Mutational analysis of a nanobody designed against a NIPSNAP domain-containing protein

The target was a bacterial NIPSNAP domain-containing protein.

Target sequence: MGKLMSGPIVEIRDYTIEAEWLEAYRQWAEEIAAPWLKANLDVIDFWMDCGIDADVGGSAPNVSPNGQPNVCWIIRWASKEDRDKGFAAFGSSPEWQAIWAQHPNANAYLHMNARFMEAVG

Starting nanobody, numbered sequentially rather than by an antibody scheme: QWQLVESGGGLVQAGGSLRLSCTASGFTFSDHDMGWYRQTAGNEREWVAFITTDGSTIYADSVKGRFTISRDNAKNTVYLQMNSLKPEDTAVYYCATGPGHFLFNLRGALYWGQGTPVTVSS

Predicted complex (target, then binder):
């Protein structure tokens, strides 16, 4: 009888930032937020929309009325439990709270999605 | 506008129990994940326990098995049952929330109560 797997995962975070606020968000992310996140979490990278239209397909595509995500970043975690502990501890960080206080508009997140996946092979 | 009020702290002997309460107002409590944090003198606040809107719980390793977080959405209240208390649990305890689902969001703006002191004597 095998045990439940508690191995490494990635967390893939997609956001749809309201278009009016996207450039202000880009400046905040580029200048302070993404560098701090990369230094303090095991971030693979942090990406933003580059103006190339998404290709959407499949037999029953699920397309949001808010459009496609225009921000993506991916974090490695040793386990889901480590992720939840890390997020709880991270949220209380005075450094992060100071960075967040400079966010251009906390209400600009039209959609936020986080997927938890494990490597194949 | 948003208010969090902790109660239930006090002096207790090692091995004893306390139940902390945190009553919320000014927001739709059932839409928010809730957490408990604690702070000892000269240190940063540390996370203790967290409960999501659907009732999922997670604990810091130092309290796992001894503390239980729960919520009562009808009373806008989150609880921390602290059993088998140790002198190391002495701290000011704070409940906290943030915009939306805290464990899901990167929003760093946390709303805190004023804290309730807990002293565990040996």
């Amino acid at each position: 009888m095998g045990k439940l797997m508690s191995g490494p995962i990635v967390e893939i975070r997609d956001y749809t930032i309201e278009a009016e606020w996207l450039e202000a968000y880009r400046q905040w992310a580029e200048e302070i937020a993404a560098p701090w996140l990369k230094a303090n979490l095991d971030v693979i990278d942090f990406w933003m929309d580059c103006g190339i239209d998404a290709d959407v397909g499949g037999s029953a595509p699920n397309v949001s009325p808010n459009g496609q995500p225009n921000v993506c970043w991916i974090i490695r975690w040793a386990s889901k439990e480590d992720r939840d502990k890390g997020f709880a501890a991270f949220g209380s960080s005075p450094e992060w709270q100071a960075i967040w206080a400079q966010h251009p508009n906390a209400n600009a997140y039209l959609h936020m999605n986080a997927r938890f996946m494990e490597a194949v092979g | 506008q948003w208010q969090l009020v902790e109660s239930g702290g006090g002096l207790v002997q090692a091995g004893g129990s306390l139940r902390l309460s945190c009553t919320a107002s000014g927001f739709t409590f059932s839409d928010h994940d809730m957490g408990w944090y604690r702070q000892t003198a000269g240190n940063e606040r540390e996370w203790v326990a967290f409960i999501t809107t659907d009732g999922s719980t997670i604990y810091a390793d130092s309290v796992k098995g001894r503390f239980t977080i729960s919520r009562d959405n009808a009373k806008n209240t989150v609880y921390l049952q602290m059993n088998s208390l140790k002198p190391e649990d002495t701290a000011v305890y704070y409940c906290a929330t943030g915009p939306g689902h805290f464990l899901f969001n990167l929003r760093g703006a946390l709303y805190w109560g004023q804290g309730t002191p807990v002293t565990v004597s040996s």

All structures and effects on binding described here were predicted by computation, and none was measured experimentally.

1. The first mutation was G to P at position 108, in the binder's CDR3, where glycine only grazed target G91. It was predicted to be an improvement. Proline lay against target W96, Q97 and W100, and binder R45 gained a backbone hydrogen bond to target S92, although two contacts elsewhere were lost. The ring probably supplied a nonpolar surface for the tryptophans while stiffening the loop. This variant became the template, the design on which further mutations were made.

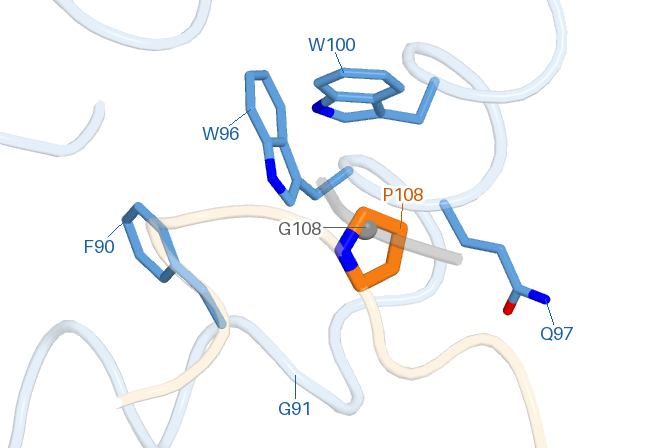
G to P at position 108 near target F90, G91, W96, Q97 and W100, with the old side chain gray, the new one orange and target residues blue. Throughout, dashed lines are the polar contacts of just the one model drawn; some don't hold up in repeat predictions, and the text doesn't count them.

2. F to L at position 104 replaced a CDR3 residue that had no stable target contact in the template. All told, the variant was predicted to bind more strongly. Leucine rested against target M112 and made a backbone hydrogen bond to target R13, while binder F102 gained contact with target F87 and A88. The smaller side chain may have let the loop settle more closely. The mutation was carried into the template.

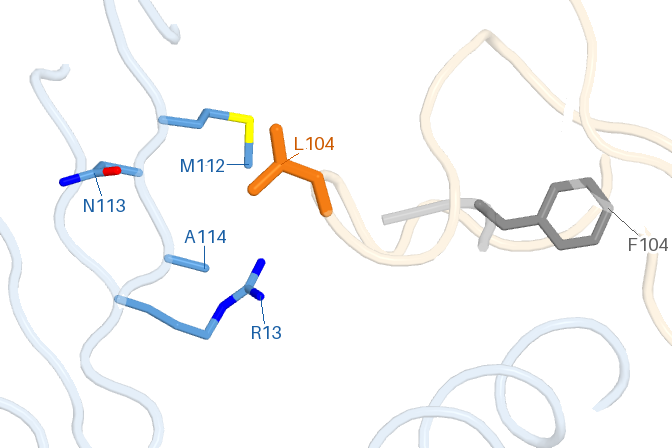
F to L at position 104 near target R13 and M112, with the old binder superimposed on the new pose.

3. R to Y at position 107 changed a CDR3 residue lying against target W100. Binding was expected to decrease sharply relative to the template. Tyrosine still met W100 and added packing and a hydrogen bond with target Y109, but binder F102 lost target F87, A88 and F90. Accommodating the ring may have shifted the loop. The template was retained.

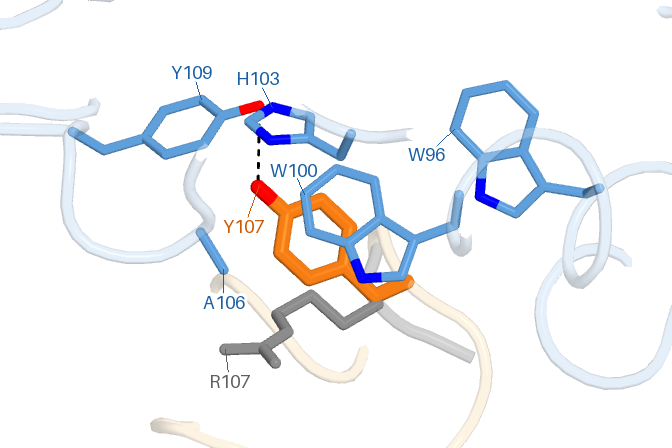
R to Y at position 107, with target W100, A106 and Y109.

4. I to L at position 58 altered a CDR2 residue that touched target D84 and K85. The variant was modelled as a weaker binder than the template and was set aside. Leucine kept both neighbours, but binder F102 lost three target partners, despite gains at binder Y37 and L106. Isoleucine's branching may fit better, though the local contacts did not explain the difference.

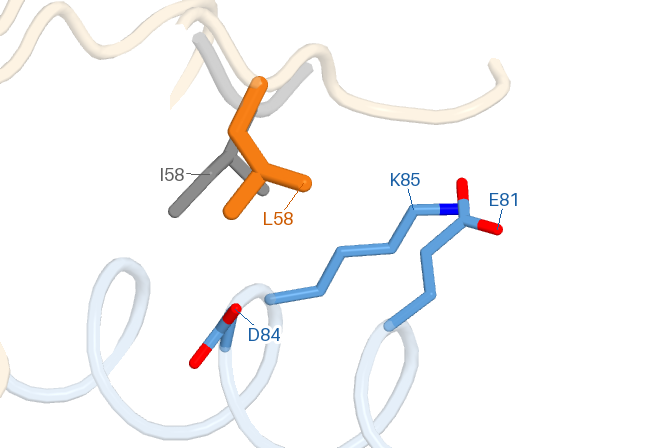
I to L at position 58, with target E81, D84 and K85.

5. I to N at position 58 was combined with P to F at position 108. Isoleucine had contacted target D84 and K85, and proline target W96, Q97 and W100. Following these mutations, the nanobody was predicted to bind far more weakly, and neither was kept. It could not be placed reliably on the target, so no new contacts could be assigned, nor either mutation singled out.

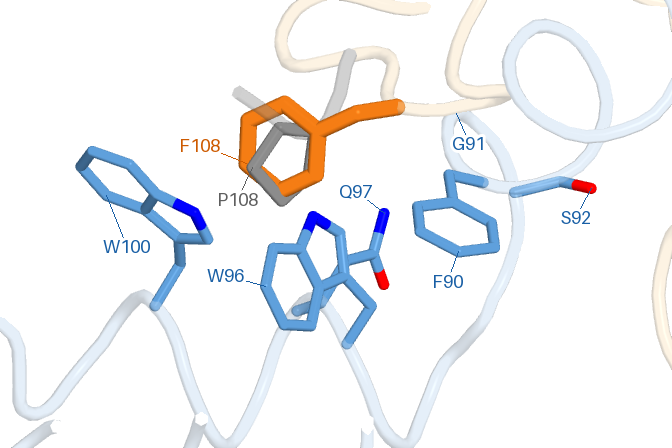
P to F at position 108 near target W96, Q97 and W100, with the variant superimposed on the earlier pose.

6. F to L at position 102 accompanied L to E at position 104, both in CDR3. Phenylalanine had covered target F87, A88, F90 and G91, and leucine had met target R13 and M112. The pair was a large predicted setback and was dropped. Binder L102 merely brushed target R13, R83 and F87, whereas glutamate preserved the contacts at 104. Lost aromatic packing or a charge beside methionine could have been responsible.

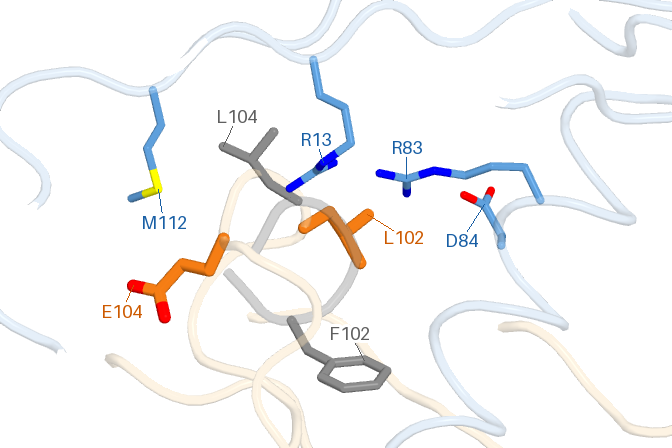
F to L at position 102 and L to E at position 104 near target R13, R83 and M112, with the old binder superimposed on the new pose.

7. L to Y at position 104 and R to Q at position 107 replaced the partners of target R13 and M112, and of target W100, respectively. Overall, the variant was computed to bind much more weakly and was discarded. Tyrosine kept the R13 bond but exchanged M112 for packing and a hydrogen bond with target A114, while glutamine stayed on W100. Binder F102 lost most of its packing, suggesting a loop displaced by either mutation or both.

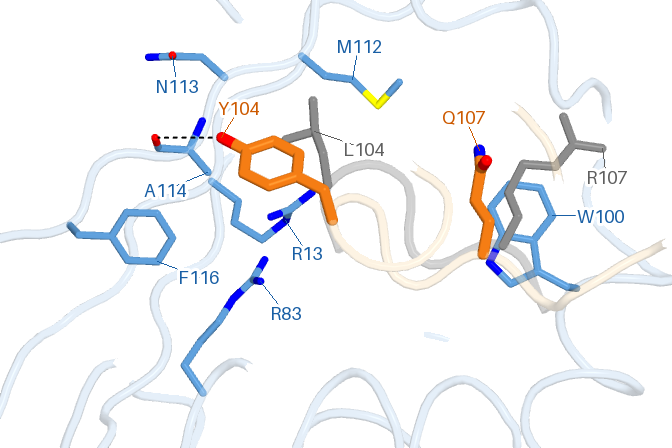
L to Y at position 104 and R to Q at position 107, with target R13, W100, M112 and A114.

8. N to A at position 105 shortened a CDR3 side chain resting on target M112. Binding was expected to fall below that of the template, which was kept. Alanine scarcely reached target R13 and M112, and binder F102 lost packing, although its neighbours L103 and L106 gained some. Asparagine may help brace the loop against the target's strand.

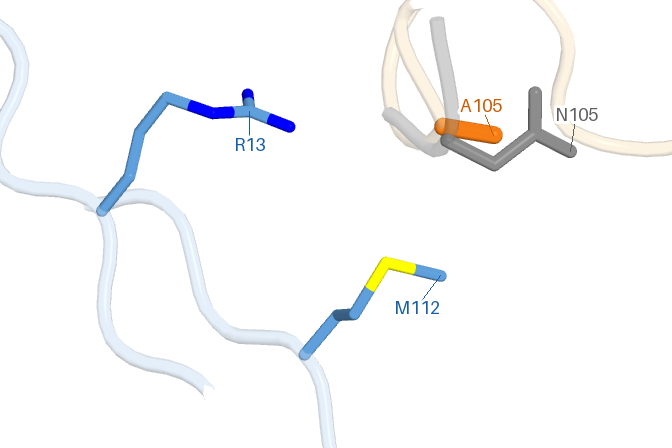
N to A at position 105, with target R13 and M112.

9. P to G at position 108 restored the starting residue where proline met target W96, Q97 and W100. This variant was predicted to be a far weaker binder than the template. Glycine only skimmed target G91, and binder F102 lost most of its contacts. This supported the inference that proline both fills the site and shapes the loop, and proline was retained.

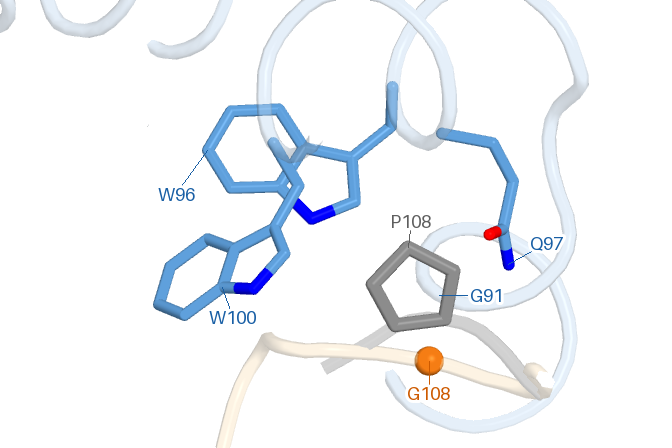
P to G at position 108, with target G91, W96, Q97 and W100.

10. F to Y at position 50 added a hydroxyl to a CDR2 ring touching target A88. Following this mutation, the nanobody was predicted to bind about as strongly as before. Tyrosine made the same contact, and its hydroxyl apparently found no partner on the target. The template kept phenylalanine.

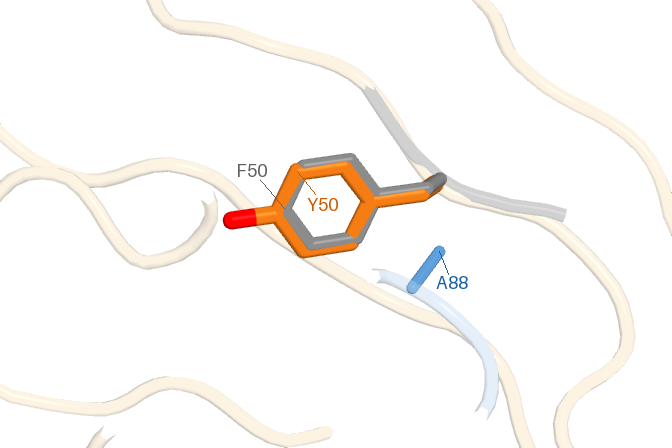
F to Y at position 50, with target A88.

11. L to M at position 106 changed a CDR3 residue that sat among target R13, W73 and F87 and made a backbone hydrogen bond to target W96. The mutation was a likely setback and was not adopted. Methionine kept the bond and both aromatic contacts, lost R13, and reached target L37 and F90, while binder F102 lost F90. Compact, branched leucine may suit this hydrophobic pocket better than a more flexible chain.

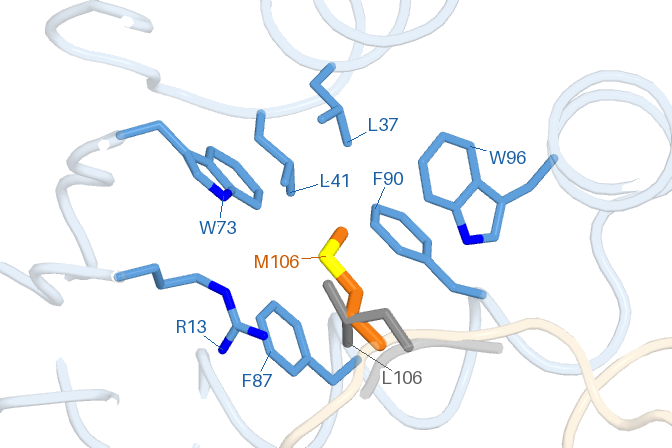
L to M at position 106, with target L37, W73, F87, F90 and W96.

12. R to Q at position 107, beside target W100, was next made alone. All told, the variant was predicted to bind far more weakly, so arginine stayed. Glutamine still touched W100, but binder F102 came away from target F87, A88 and F90. Arginine's reach and positive charge, which suit a tryptophan face, may help hold the loop in position.

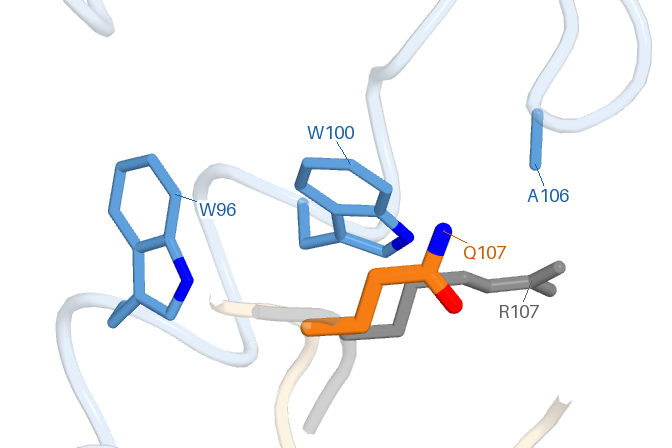
R to Q at position 107, with target W96, W100 and A106.

13. I to D at position 58 was paired with F to S at position 102. The former residues had touched target D84 and K85, and target F87, A88, F90 and G91, respectively. Binding was expected to decrease greatly, and the template stood. No dependable bound arrangement emerged. An acid near target D84 and removal of the aromatic ring were both plausible causes, but could not be separated.

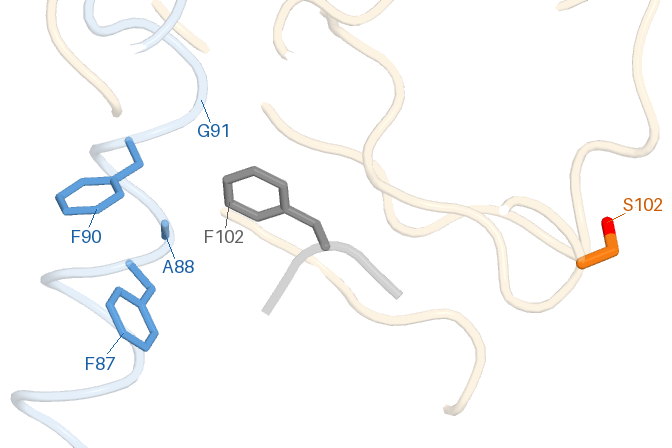
F to S at position 102 near target F87, A88, F90 and G91, with the variant superimposed on the earlier pose.

14. F to L at position 102 alone replaced the ring covering target F87, A88, F90 and G91. The variant was modelled as a much weaker binder than the template and was rejected. Leucine held no lasting target contact, suggesting that hydrophobicity could not substitute for a broad, flat ring. This mutation thus produced a large predicted loss even without the glutamate of variant 6.

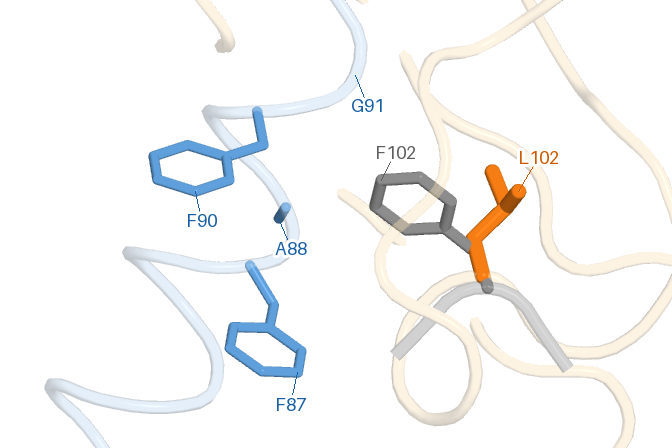
F to L at position 102, with target F87, A88, F90 and G91.

15. H to Y at position 32, in CDR1, was combined with G to L at position 98, in CDR3. Neither original residue consistently touched the target. Following these mutations, the nanobody was predicted to bind more strongly. The new residues also lacked stable target contacts. Binder L103 gained target A88, while binder F102, L106 and P108 each lost a partner, so the contacts did not explain the gain. Either mutation might have supported the loops from within the nanobody, and both entered the template.

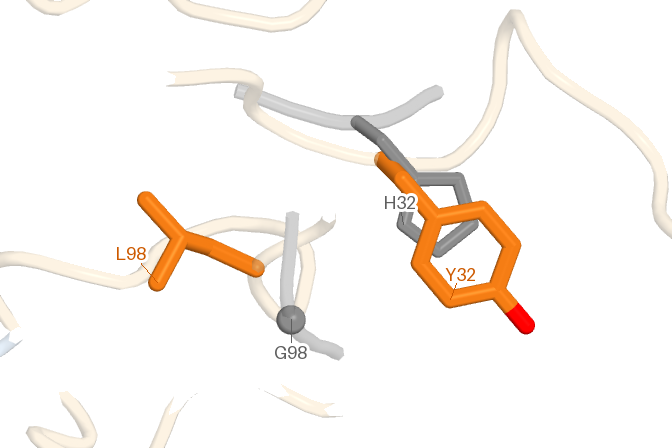
H to Y at position 32 and G to L at position 98, with no target residue near enough to be drawn.

16. L to D at position 104 replaced the leucine that met target M112 and hydrogen-bonded through its backbone to target R13. This was predicted to be a severe setback, and leucine was kept. Aspartate preserved the bond and formed a salt bridge with target R83, but neither it nor binder N105 lay against M112. The new charge pair apparently could not repay the lost packing and the cost of taking an acid out of water.

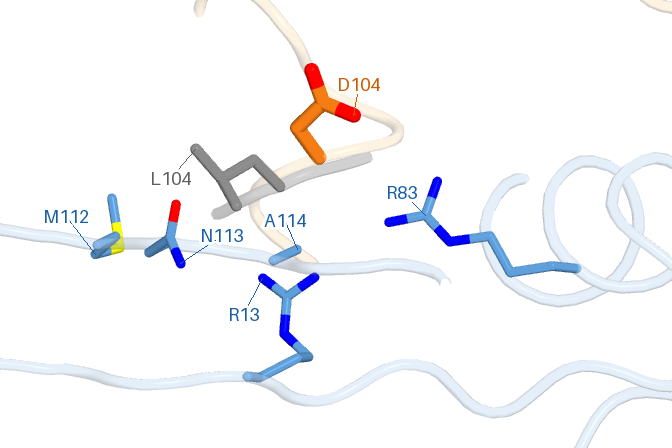
L to D at position 104, with target R13, R83 and M112.

17. L to Y at position 104 was joined by R to L at position 107. Leucine had contacted target R13 and M112, while arginine in this template touched target W100 and A106 and hydrogen-bonded to the latter's backbone. Taken together, the mutations gave much weaker predicted binding and were dropped. Tyrosine kept the R13 bond but traded M112 for target F116, L107 retained only W100, and binder F102 and L103 lost packing. Added bulk at 104 and the missing hydrogen bond at 107 may both have contributed.

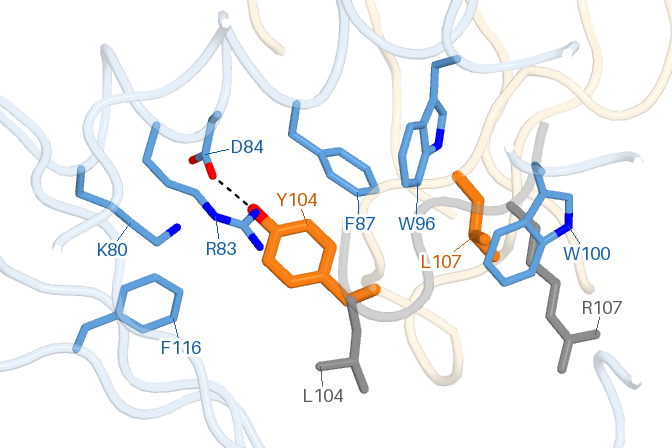
L to Y at position 104 and R to L at position 107, with target R83, F87, W100 and F116.

18. F to T at position 102 replaced the ring that now lay on target A88, F90 and G91. Binding was expected to decrease relative to the template, which remained unchanged. Threonine made no persistent target contact, and binder E44 and R45 lost target P94 and S92, respectively. Gains elsewhere, including a backbone hydrogen bond between binder A109 and target G91, may have partly offset the missing ring.

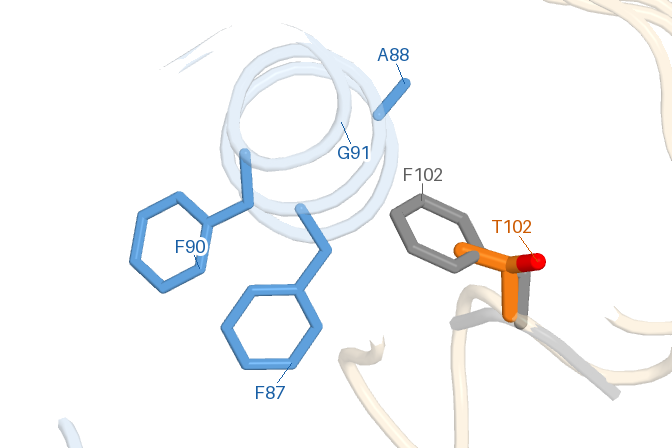
F to T at position 102, with target F87, A88, F90 and G91.

The best design was variant 15, which was predicted to bind far better than the starting nanobody. It carried H to Y at position 32, G to L at position 98, F to L at position 104 and G to P at position 108.

Final sequence: QWQLVESGGGLVQAGGSLRLSCTASGFTFSDYDMGWYRQTAGNEREWVAFITTDGSTIYADSVKGRFTISRDNAKNTVYLQMNSLKPEDTAVYYCATLPGHFLLNLRPALYWGQGTPVTVSS

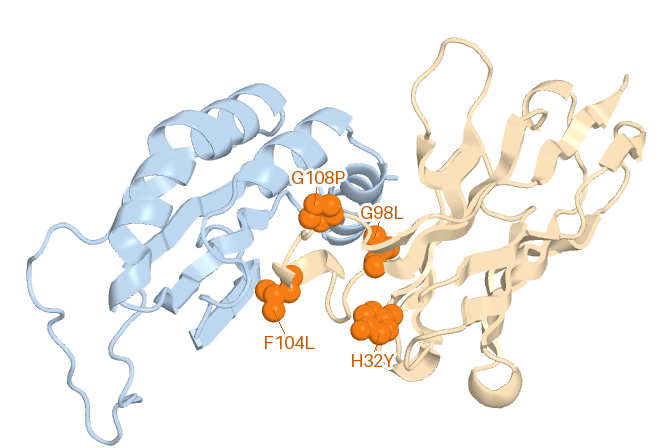
The final complex, with the target pale blue, the binder pale orange and side chains that differ from the start shown as orange spheres.

For this target, the predictions favored an interface centred on binder positions 102 to 108. They preferred an aromatic phenylalanine at 102 against target A88, F90 and G91, a medium-sized nonpolar leucine at 104 and asparagine at 105 against target M112, and a branched leucine at 106 among target W73, F87 and W96. A long, positively charged arginine at 107 and a rigid proline at 108 suited the surface around target W100. Outside this stretch, isoleucine was preferred at binder position 58, either phenylalanine or tyrosine served at 50, and Y32 and L98 were favored as a pair.

Other contacts were present but never varied. Binder L103 lay against target D84, F87 and A88, framework residues Y37, W47 and W112 covered the target between K85 and S92, and binder D61 and K64 formed salt bridges with target K85 and E81, respectively.

The predictions disfavored smaller residues at binder positions 102 and 105, methionine at 106, tyrosine or glutamine at 107 and glycine at 108. At 104, aspartate and phenylalanine both trailed leucine, while glutamate and tyrosine appeared only in unfavorable double mutants. A new hydrogen bond or salt bridge was generally a poor trade when it cost the loop its existing nonpolar packing.